Side-chain replacements in a minibinder against a DUF2240 family protein

This site on a DUF2240 family protein poses a problem of mixed chemistry. Its helices and loops place leucine and tyrosine side chains among acidic and basic ones, so a binder has to cover nonpolar surface while leaving the nearby charges with either a partner or access to water. The binder here is a helical minibinder of 89 residues.

Target sequence: MVGLRLSRRARKFLKKIQRAPGKYELQETASSIQTELDKRNISYDEALTLGNIIQHRADQFVDDDTIVYAISDRDAYRRTLELYLRDALLTRTEQLLLWEERRRLGISEQDHNRLLEQLLAQWKRQGKKVNIDSFEAPSGGEVSA

Starting binder sequence: SLDEGLDIAKQILRTFLRIIFANPNGAEALRKVHQWTLAAASATKGQLRSVGEKAQDLFEYLEKNLNVSEEFRRRLRELIARLFRVAAQ

The predicted pose of the binder on its target:
């Protein structure tokens, strides 16, 4: 079959996905895939392929309403934040959206603040200033639209 | 270049957000924007065409499900066309 060829490491994850007895084990496998993606031991395309297969298998456990994250990539969150910052402005609306993304993906405020500090320092070394509007997190976690 | 493509992608993102926040029922559209943003943020140069195709799909979704002003419609068409041109370089 012409298509995605999986590395040996990715094929090991595929076997774990196929043998998972429930959503807990699927989530553990997704977390392990995340770690290997962060280490660049598997490709992003492989991680997405495996994540889609995890989601398909999770849907087969119809009596369990647990949400399984397909794949969450801390490097992907960094790249998302970098995209938001490309025009040197982070508006209040954009900060609300990033806050919601952190909650959905389980990214701590401390991790976000450290990452933002690193990116701003990198920009400062390039002679660029980024305007970041003031933002207070919504109480109760609701997103204003 | 990839940098050129990512600059265009941010402009597309801001335009998507302007459309969504001009409408009262934008929660599902916002979820789709988050998914698109992840794809765009993670793109290589060779993946910029796919990012453009996904932006076109999301634009079609917005046209079908939300009120999109003629100004924002023209803006998205221009930005997506520019992204495809950069992807073809």

All structures and changes in binding described here are computational predictions, and none has been checked by measurement.

In the starting design, binder helix 1 presents D3, L6 and D7 to target R86, while K10 and R14 form salt bridges with target D87 and E94. Further along, L13, L17 and F21 rest against target Y84, L97 and T93, respectively. On binder helix 2, L30 and H34 meet target L97, H34 hydrogen-bonds to target E101, and A41 sits against target R79, T80 and L83.

1. The first variant combines L6→D, D7→V and K10→R on binder helix 1, and predicted binding is much weaker than for the starting design. Beforehand, L6 leans on target R86 and D7 pairs with its charge. Binder K10 lies along target L83, Y84 and D87, hydrogen-bonds to the Y84 backbone and forms salt bridges with D87 and E94. The variant has no reliable bound pose, so its new contacts are unknown. Valine cannot keep the salt bridge, and arginine may fit the lysine site poorly, but no replacement can be blamed individually. The starting design remains the running best.

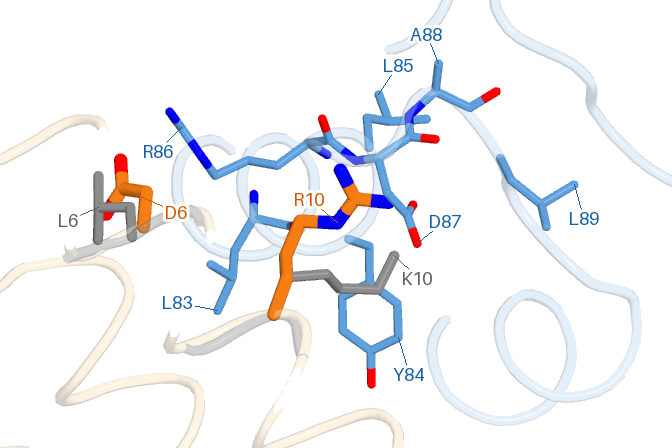
K10→R and L6→D are laid onto the earlier pose near target L83, Y84, R86 and D87, with old side chains in gray, new ones in orange and target residues in blue. Each close-up shows one of several predicted models, with close polar atoms joined by dashes; the text goes by what most predictions agree on, which may be fewer bonds.

2. With L13→Q alone, on helix 1, predicted binding becomes much stronger. The leucine rests against target Y84, whereas the glutamine only grazes Y84 and E94. Elsewhere, binder K10 gains contact with target R86, L30 reaches target T93, and H34 adds a hydrogen bond to target Y84, while L17 leaves target L97. An amide may suit the edge of a charged cluster better than a hydrocarbon does, letting neighbouring residues settle, although its own light contacts explain little. Q13 is carried forward in the new running best.

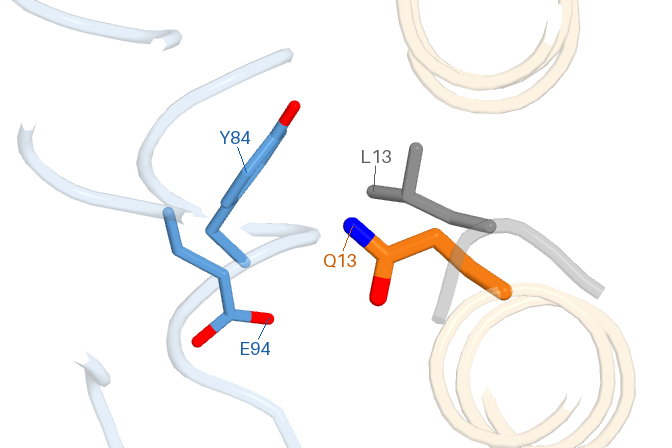
L13→Q is shown beside target Y84 and E94.

3. Making L6→Y on helix 1 together with L30→M and T37→I on helix 2 gives much weaker predicted binding. In the running best, L6 touches target R86, L30 covers target T93 and L97, and T37 lies against target Y84. The variant cannot be placed on the target with confidence. Each replacement makes a packed side chain longer or bulkier, so crowding is plausible, but its source cannot be assigned. None of them is kept.

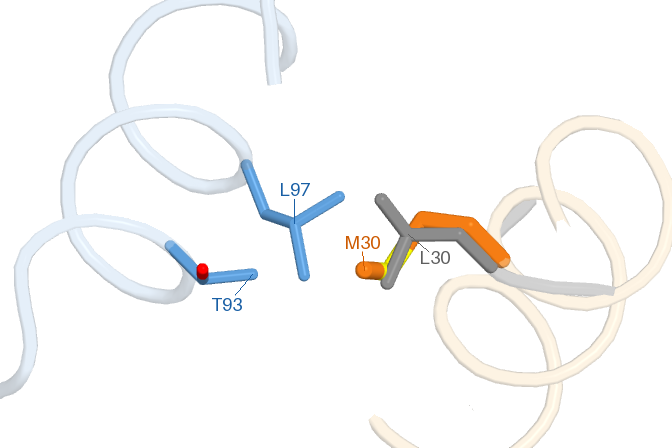
L30→M is laid onto the earlier pose next to target T93 and L97.

4. Predicted binding is much weaker after A41→P on helix 2. The alanine tucks its methyl group against target R79, T80 and L83, and no dependable pose emerges with proline. Proline lacks the backbone amide hydrogen that a helix uses for hydrogen bonding, so it probably distorts a stretch that must lie close to the target. A41 stays.

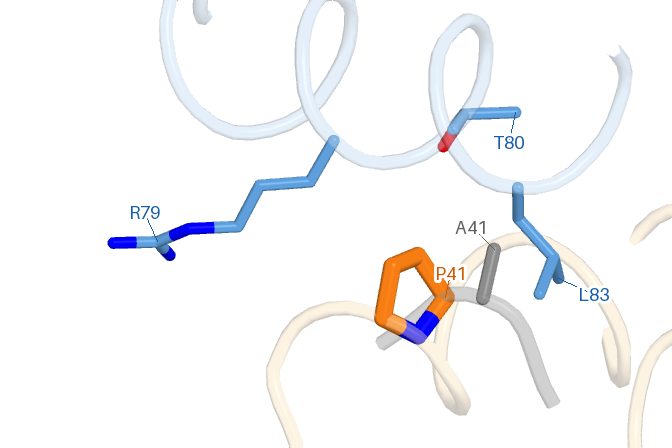
A41→P is shown with target R79, T80 and L83.

5. The replacement K10→W leaves predicted binding much weaker. This helix 1 lysine now runs past target L83, Y84, R86 and D87, donating a hydrogen bond to the Y84 backbone and pairing with E94. The tryptophan variant yields no trustworthy complex. Its broad, neutral ring cannot supply the salt bridge and is probably hard to accommodate where a slender, flexible chain fits. The running best keeps K10.

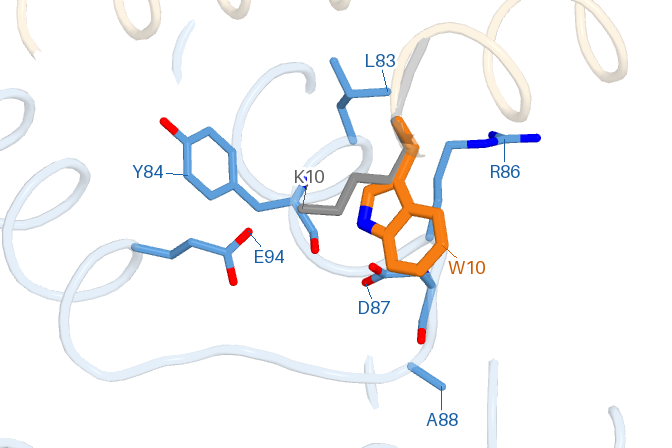
K10→W is laid onto the earlier pose among target L83, Y84, R86, D87 and E94.

6. One helical turn along, R14→N also gives much weaker predicted binding. The arginine forms salt bridges with target D87 and E94, and it both touches target L89 and hydrogen-bonds to its backbone. Asparagine manages only a hydrogen bond to D87. The pose shifts, binder K10 loses its bond to the target Y84 backbone, and binder L17 loses contact with target E94. A short, neutral side chain apparently cannot tie this target loop and the adjoining helix to the binder. R14 is retained.

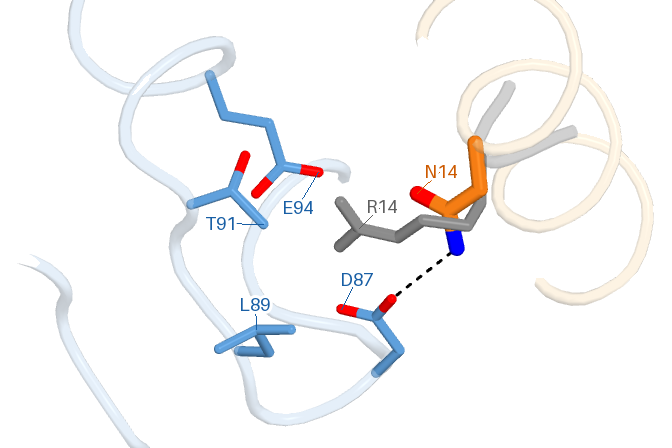
R14→N is shown near target D87, L89, T91 and E94.

7. For H34→F on helix 2, predicted binding is much weaker. The histidine lies against target L97 and hydrogen-bonds to target Y84 and E101, while the placement of the phenylalanine variant is too uncertain to read. Phenylalanine preserves an aromatic ring but removes its nitrogens, which suggests that this position needs a polar group facing the tyrosine hydroxyl or the glutamate. The variant is set aside.

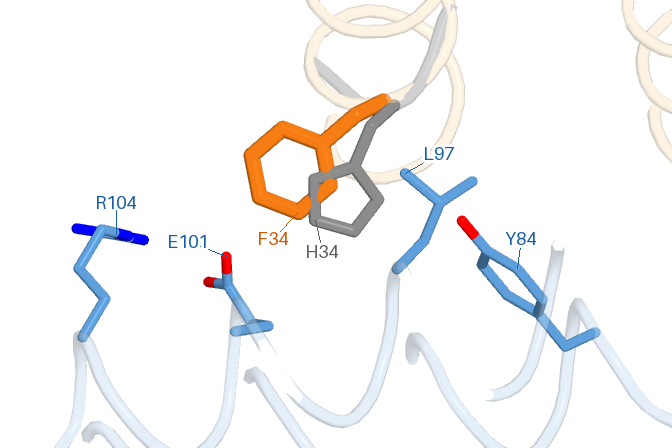
H34→F is laid onto the earlier pose beside target Y84, L97, E101 and R104.

8. F21→E, late in helix 1, makes predicted binding stronger. Although F21 touches target T93 in the starting design, it has no persistent target contact in the running best. The glutamate merely brushes T93. Trading an underused hydrophobic ring for a well-hydrated carboxylate may help at the rim of the interface, but the contacts do not account for the gain. E21 joins Q13 in the running best.

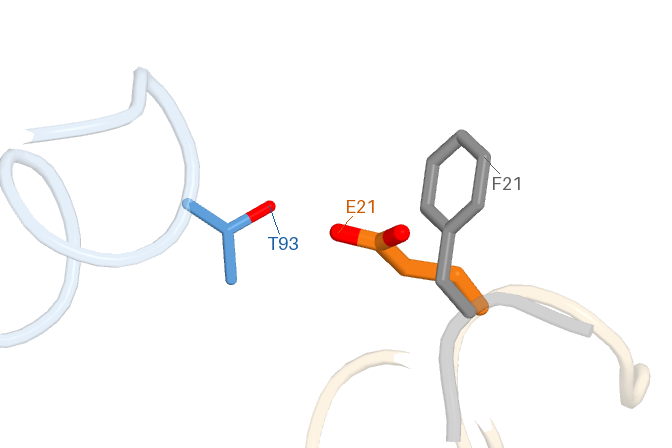
F21→E is shown next to target T93.

9. A variant carrying D7→N and Q13→Y on helix 1 and S42→N on helix 2 has much weaker predicted binding. Before the change, D7 forms a salt bridge with target R86, Q13 lightly meets target Y84 and E94, and S42 just reaches target R79. No credible pose is available afterwards. Loss of the charge at position 7 and the added ring at position 13 are both reasonable suspects, and their effects cannot be separated from that of N42. The running best stands.

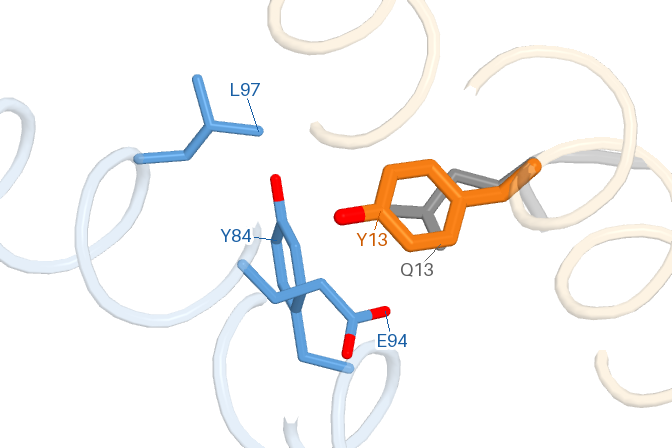
Q13→Y is laid onto the earlier pose near target Y84, E94 and L97.

10. After I19→T on helix 1, predicted binding is about the same. Neither side chain makes lasting contact with the target, which fits the indifferent result. Binder E21 gains a hydrogen bond to target T93, with no evident net benefit. The replacement is not carried forward.

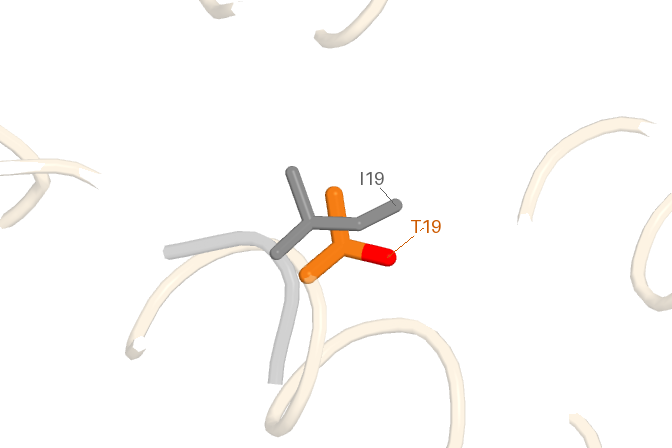
I19→T is shown with no target residue close enough to be drawn.

11. L38→I on helix 2 leaves predicted binding essentially unchanged. Leucine sits against target T80 and E101, and isoleucine, which branches nearer the backbone, only skims them. Meanwhile, binder Q13 picks up a hydrogen bond to target E94. The changes may offset each other, or close packing here may simply matter little. The running best keeps L38.

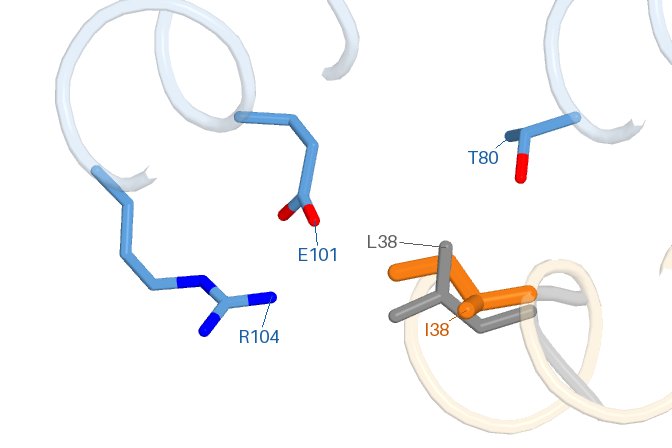
L38→I is shown with target T80, E101 and R104.

12. With R14→Y, predicted binding is much weaker. The salt bridges to target D87 and E94 and the contacts with target L89 give way to a glancing touch on target T91. Binder L6 gains contact with target L83, but K10 loses its hydrogen bond to the target Y84 backbone and H34 no longer rests on that tyrosine. Asparagine disturbs the same K10 bond in variant 6. Since a small and a large neutral residue both fare badly, the charge and reach of arginine probably matter more than bulk. R14 stays.

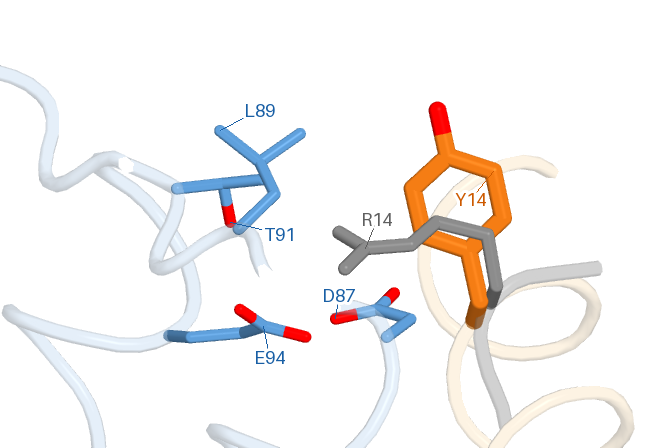
R14→Y is shown among target D87, L89, T91 and E94.

13. Together, D3→Y and D7→I on helix 1 and A40→I on helix 2 make predicted binding much weaker. The aspartates form salt bridges with target R86, and D3 also has a backbone hydrogen bond with it, whereas their replacements hardly reach it. I40 sits more fully against target L83 than alanine does, and binder E21 gains a hydrogen bond to target T93. However, binder K10 loses its Y84 backbone bond and its R86 contact, and R14 no longer lies against target L89. Removing the acidic partners of R86 likely outweighs the added packing, though no replacement is isolated. The variant is dropped.

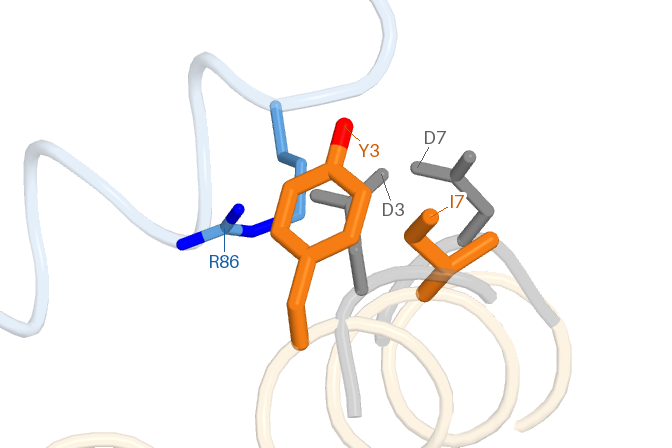
D3→Y and D7→I are shown around target R86.

14. The next variant joins T37→S and L38→I on helix 2 with S50→R on helix 3, and predicted binding is stronger. Serine keeps the contact that threonine makes with target Y84. Where L38 rests on target T80 and E101, I38 only grazes these and R104. Position 50 has no consistent target contact with either side chain. L38→I alone is neutral in variant 11, so the gain presumably involves S37, R50 or the combination, and the contacts do not say which. All three replacements enter the running best.

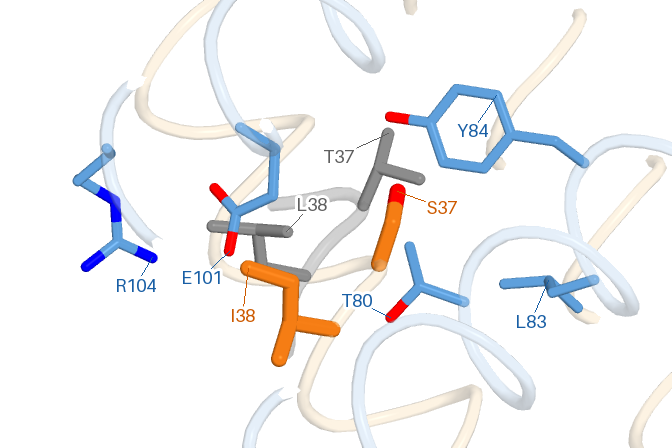
L38→I and T37→S are shown near target T80, L83, Y84, E101 and R104.

15. Predicted binding holds roughly level with H34→R. Histidine hydrogen-bonds to target Y84 and E101 and nestles against them and L97. In a shifted pose, arginine keeps the L97 contact and forms salt bridges with target E100 and E101, and binder I38 settles against E101. The new charge also lies close to target R104. That repulsion and the lost Y84 contacts may cancel the benefit of the salt bridges. Set beside variant 7, this suggests that a polar partner for E101 matters more than a ring. H34 remains in the running best.

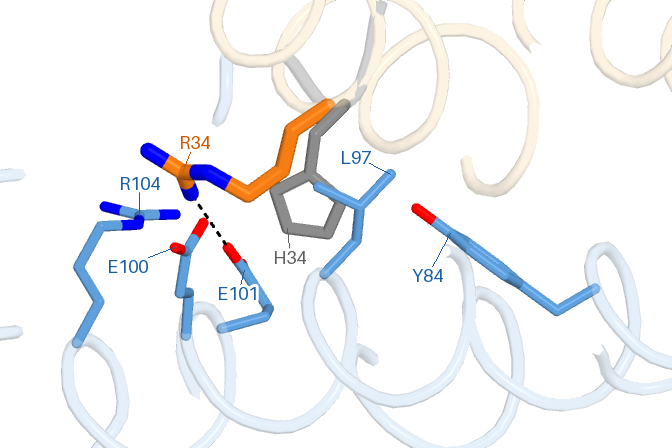
H34→R is shown with the old binder laid onto the new pose, near target Y84, L97, E100, E101 and R104.

16. Combining Q13→K, R14→K and E21→S on helix 1 results in much weaker predicted binding. In the running best, Q13 lies against target Y84, R14 engages target D87, L89 and E94, and E21 is at the margin of target T93. The variant has no well-defined pose. Lysine retains the charge at position 14 but lacks the broad hydrogen-bonding guanidinium group, and K13 adds another positive charge near binder K10. Either could be costly, and a contribution from S21 cannot be excluded. None is adopted.

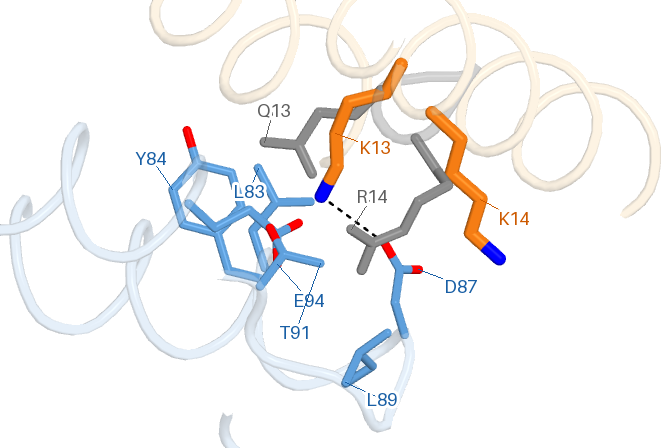
R14→K and Q13→K are shown with target Y84, D87, L89 and E94.

17. K10→E gives much weaker predicted binding. The lysine contacts target L83, Y84, R86 and D87, bonds to the Y84 backbone and pairs with E94, while the glutamate variant cannot be reliably positioned. A carboxylate cannot donate that hydrogen bond and would likely be repelled by target D87 and E94. Together with the tryptophan result, this points to a need for a slim, positively charged donor. K10 is kept.

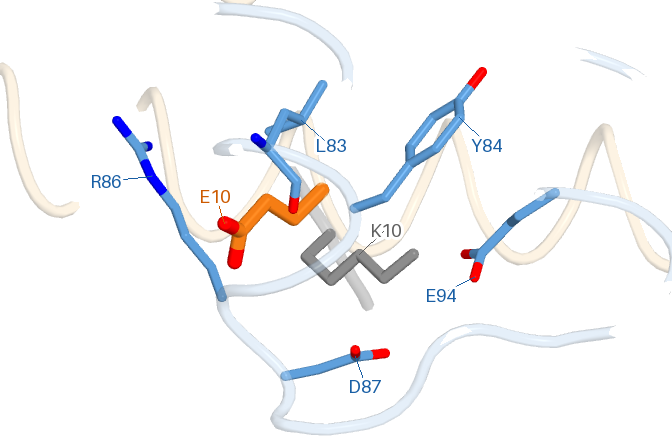
K10→E is shown among target L83, Y84, R86, D87 and E94.

The best design overall is variant 14, which carries L13→Q, F21→E, T37→S, L38→I and S50→R. Its predicted binding is much stronger than that of the starting design, and its interface is modelled with confidence.

Final binder sequence: SLDEGLDIAKQIQRTFLRIIEANPNGAEALRKVHQWSIAAASATKGQLRRVGEKAQDLFEYLEKNLNVSEEFRRRLRELIARLFRVAAQ

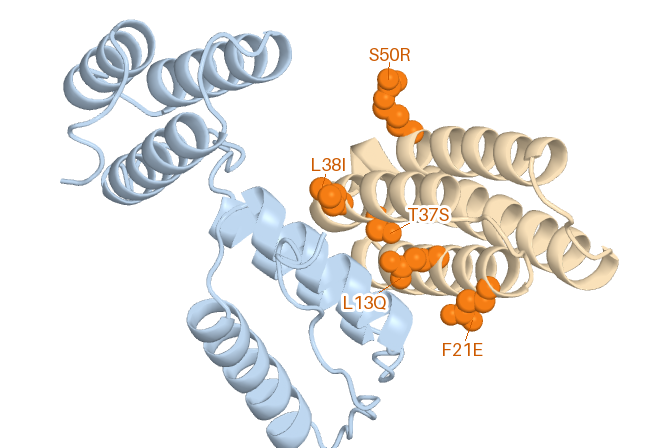
The whole final complex is shown with the target in pale blue, the binder in pale orange and the side chains that differ from the start as orange spheres.

The predictions favor a binder whose first helix matches the target's charges. Lysine at position 10 reaches the target Y84 backbone and E94, and arginine at position 14 links target D87, E94 and the L89 backbone. Every variant that alters either residue has much weaker predicted binding. Acidic residues at positions 3 and 7, with leucine at 6, appear to suit target R86, although that evidence comes only from combined replacements. Glutamine is favored over leucine at position 13, beside target Y84, and glutamate over phenylalanine at position 21 on the rim.

On the second helix, the predictions favor a residue at position 34 that can both cover target L97 and offer a polar group to target E101, as histidine and arginine do. Alanine fits position 41 against target R79, T80 and L83. The best design also has leucine at 30 and a small side chain at 37, neither tested alone, while position 38 accepts leucine or isoleucine. The changes to avoid are removing or reversing the positive charges at 10 and 14, stripping target R86 of its acidic partners, placing a nonpolar ring at 34 and putting proline into the helix at 41.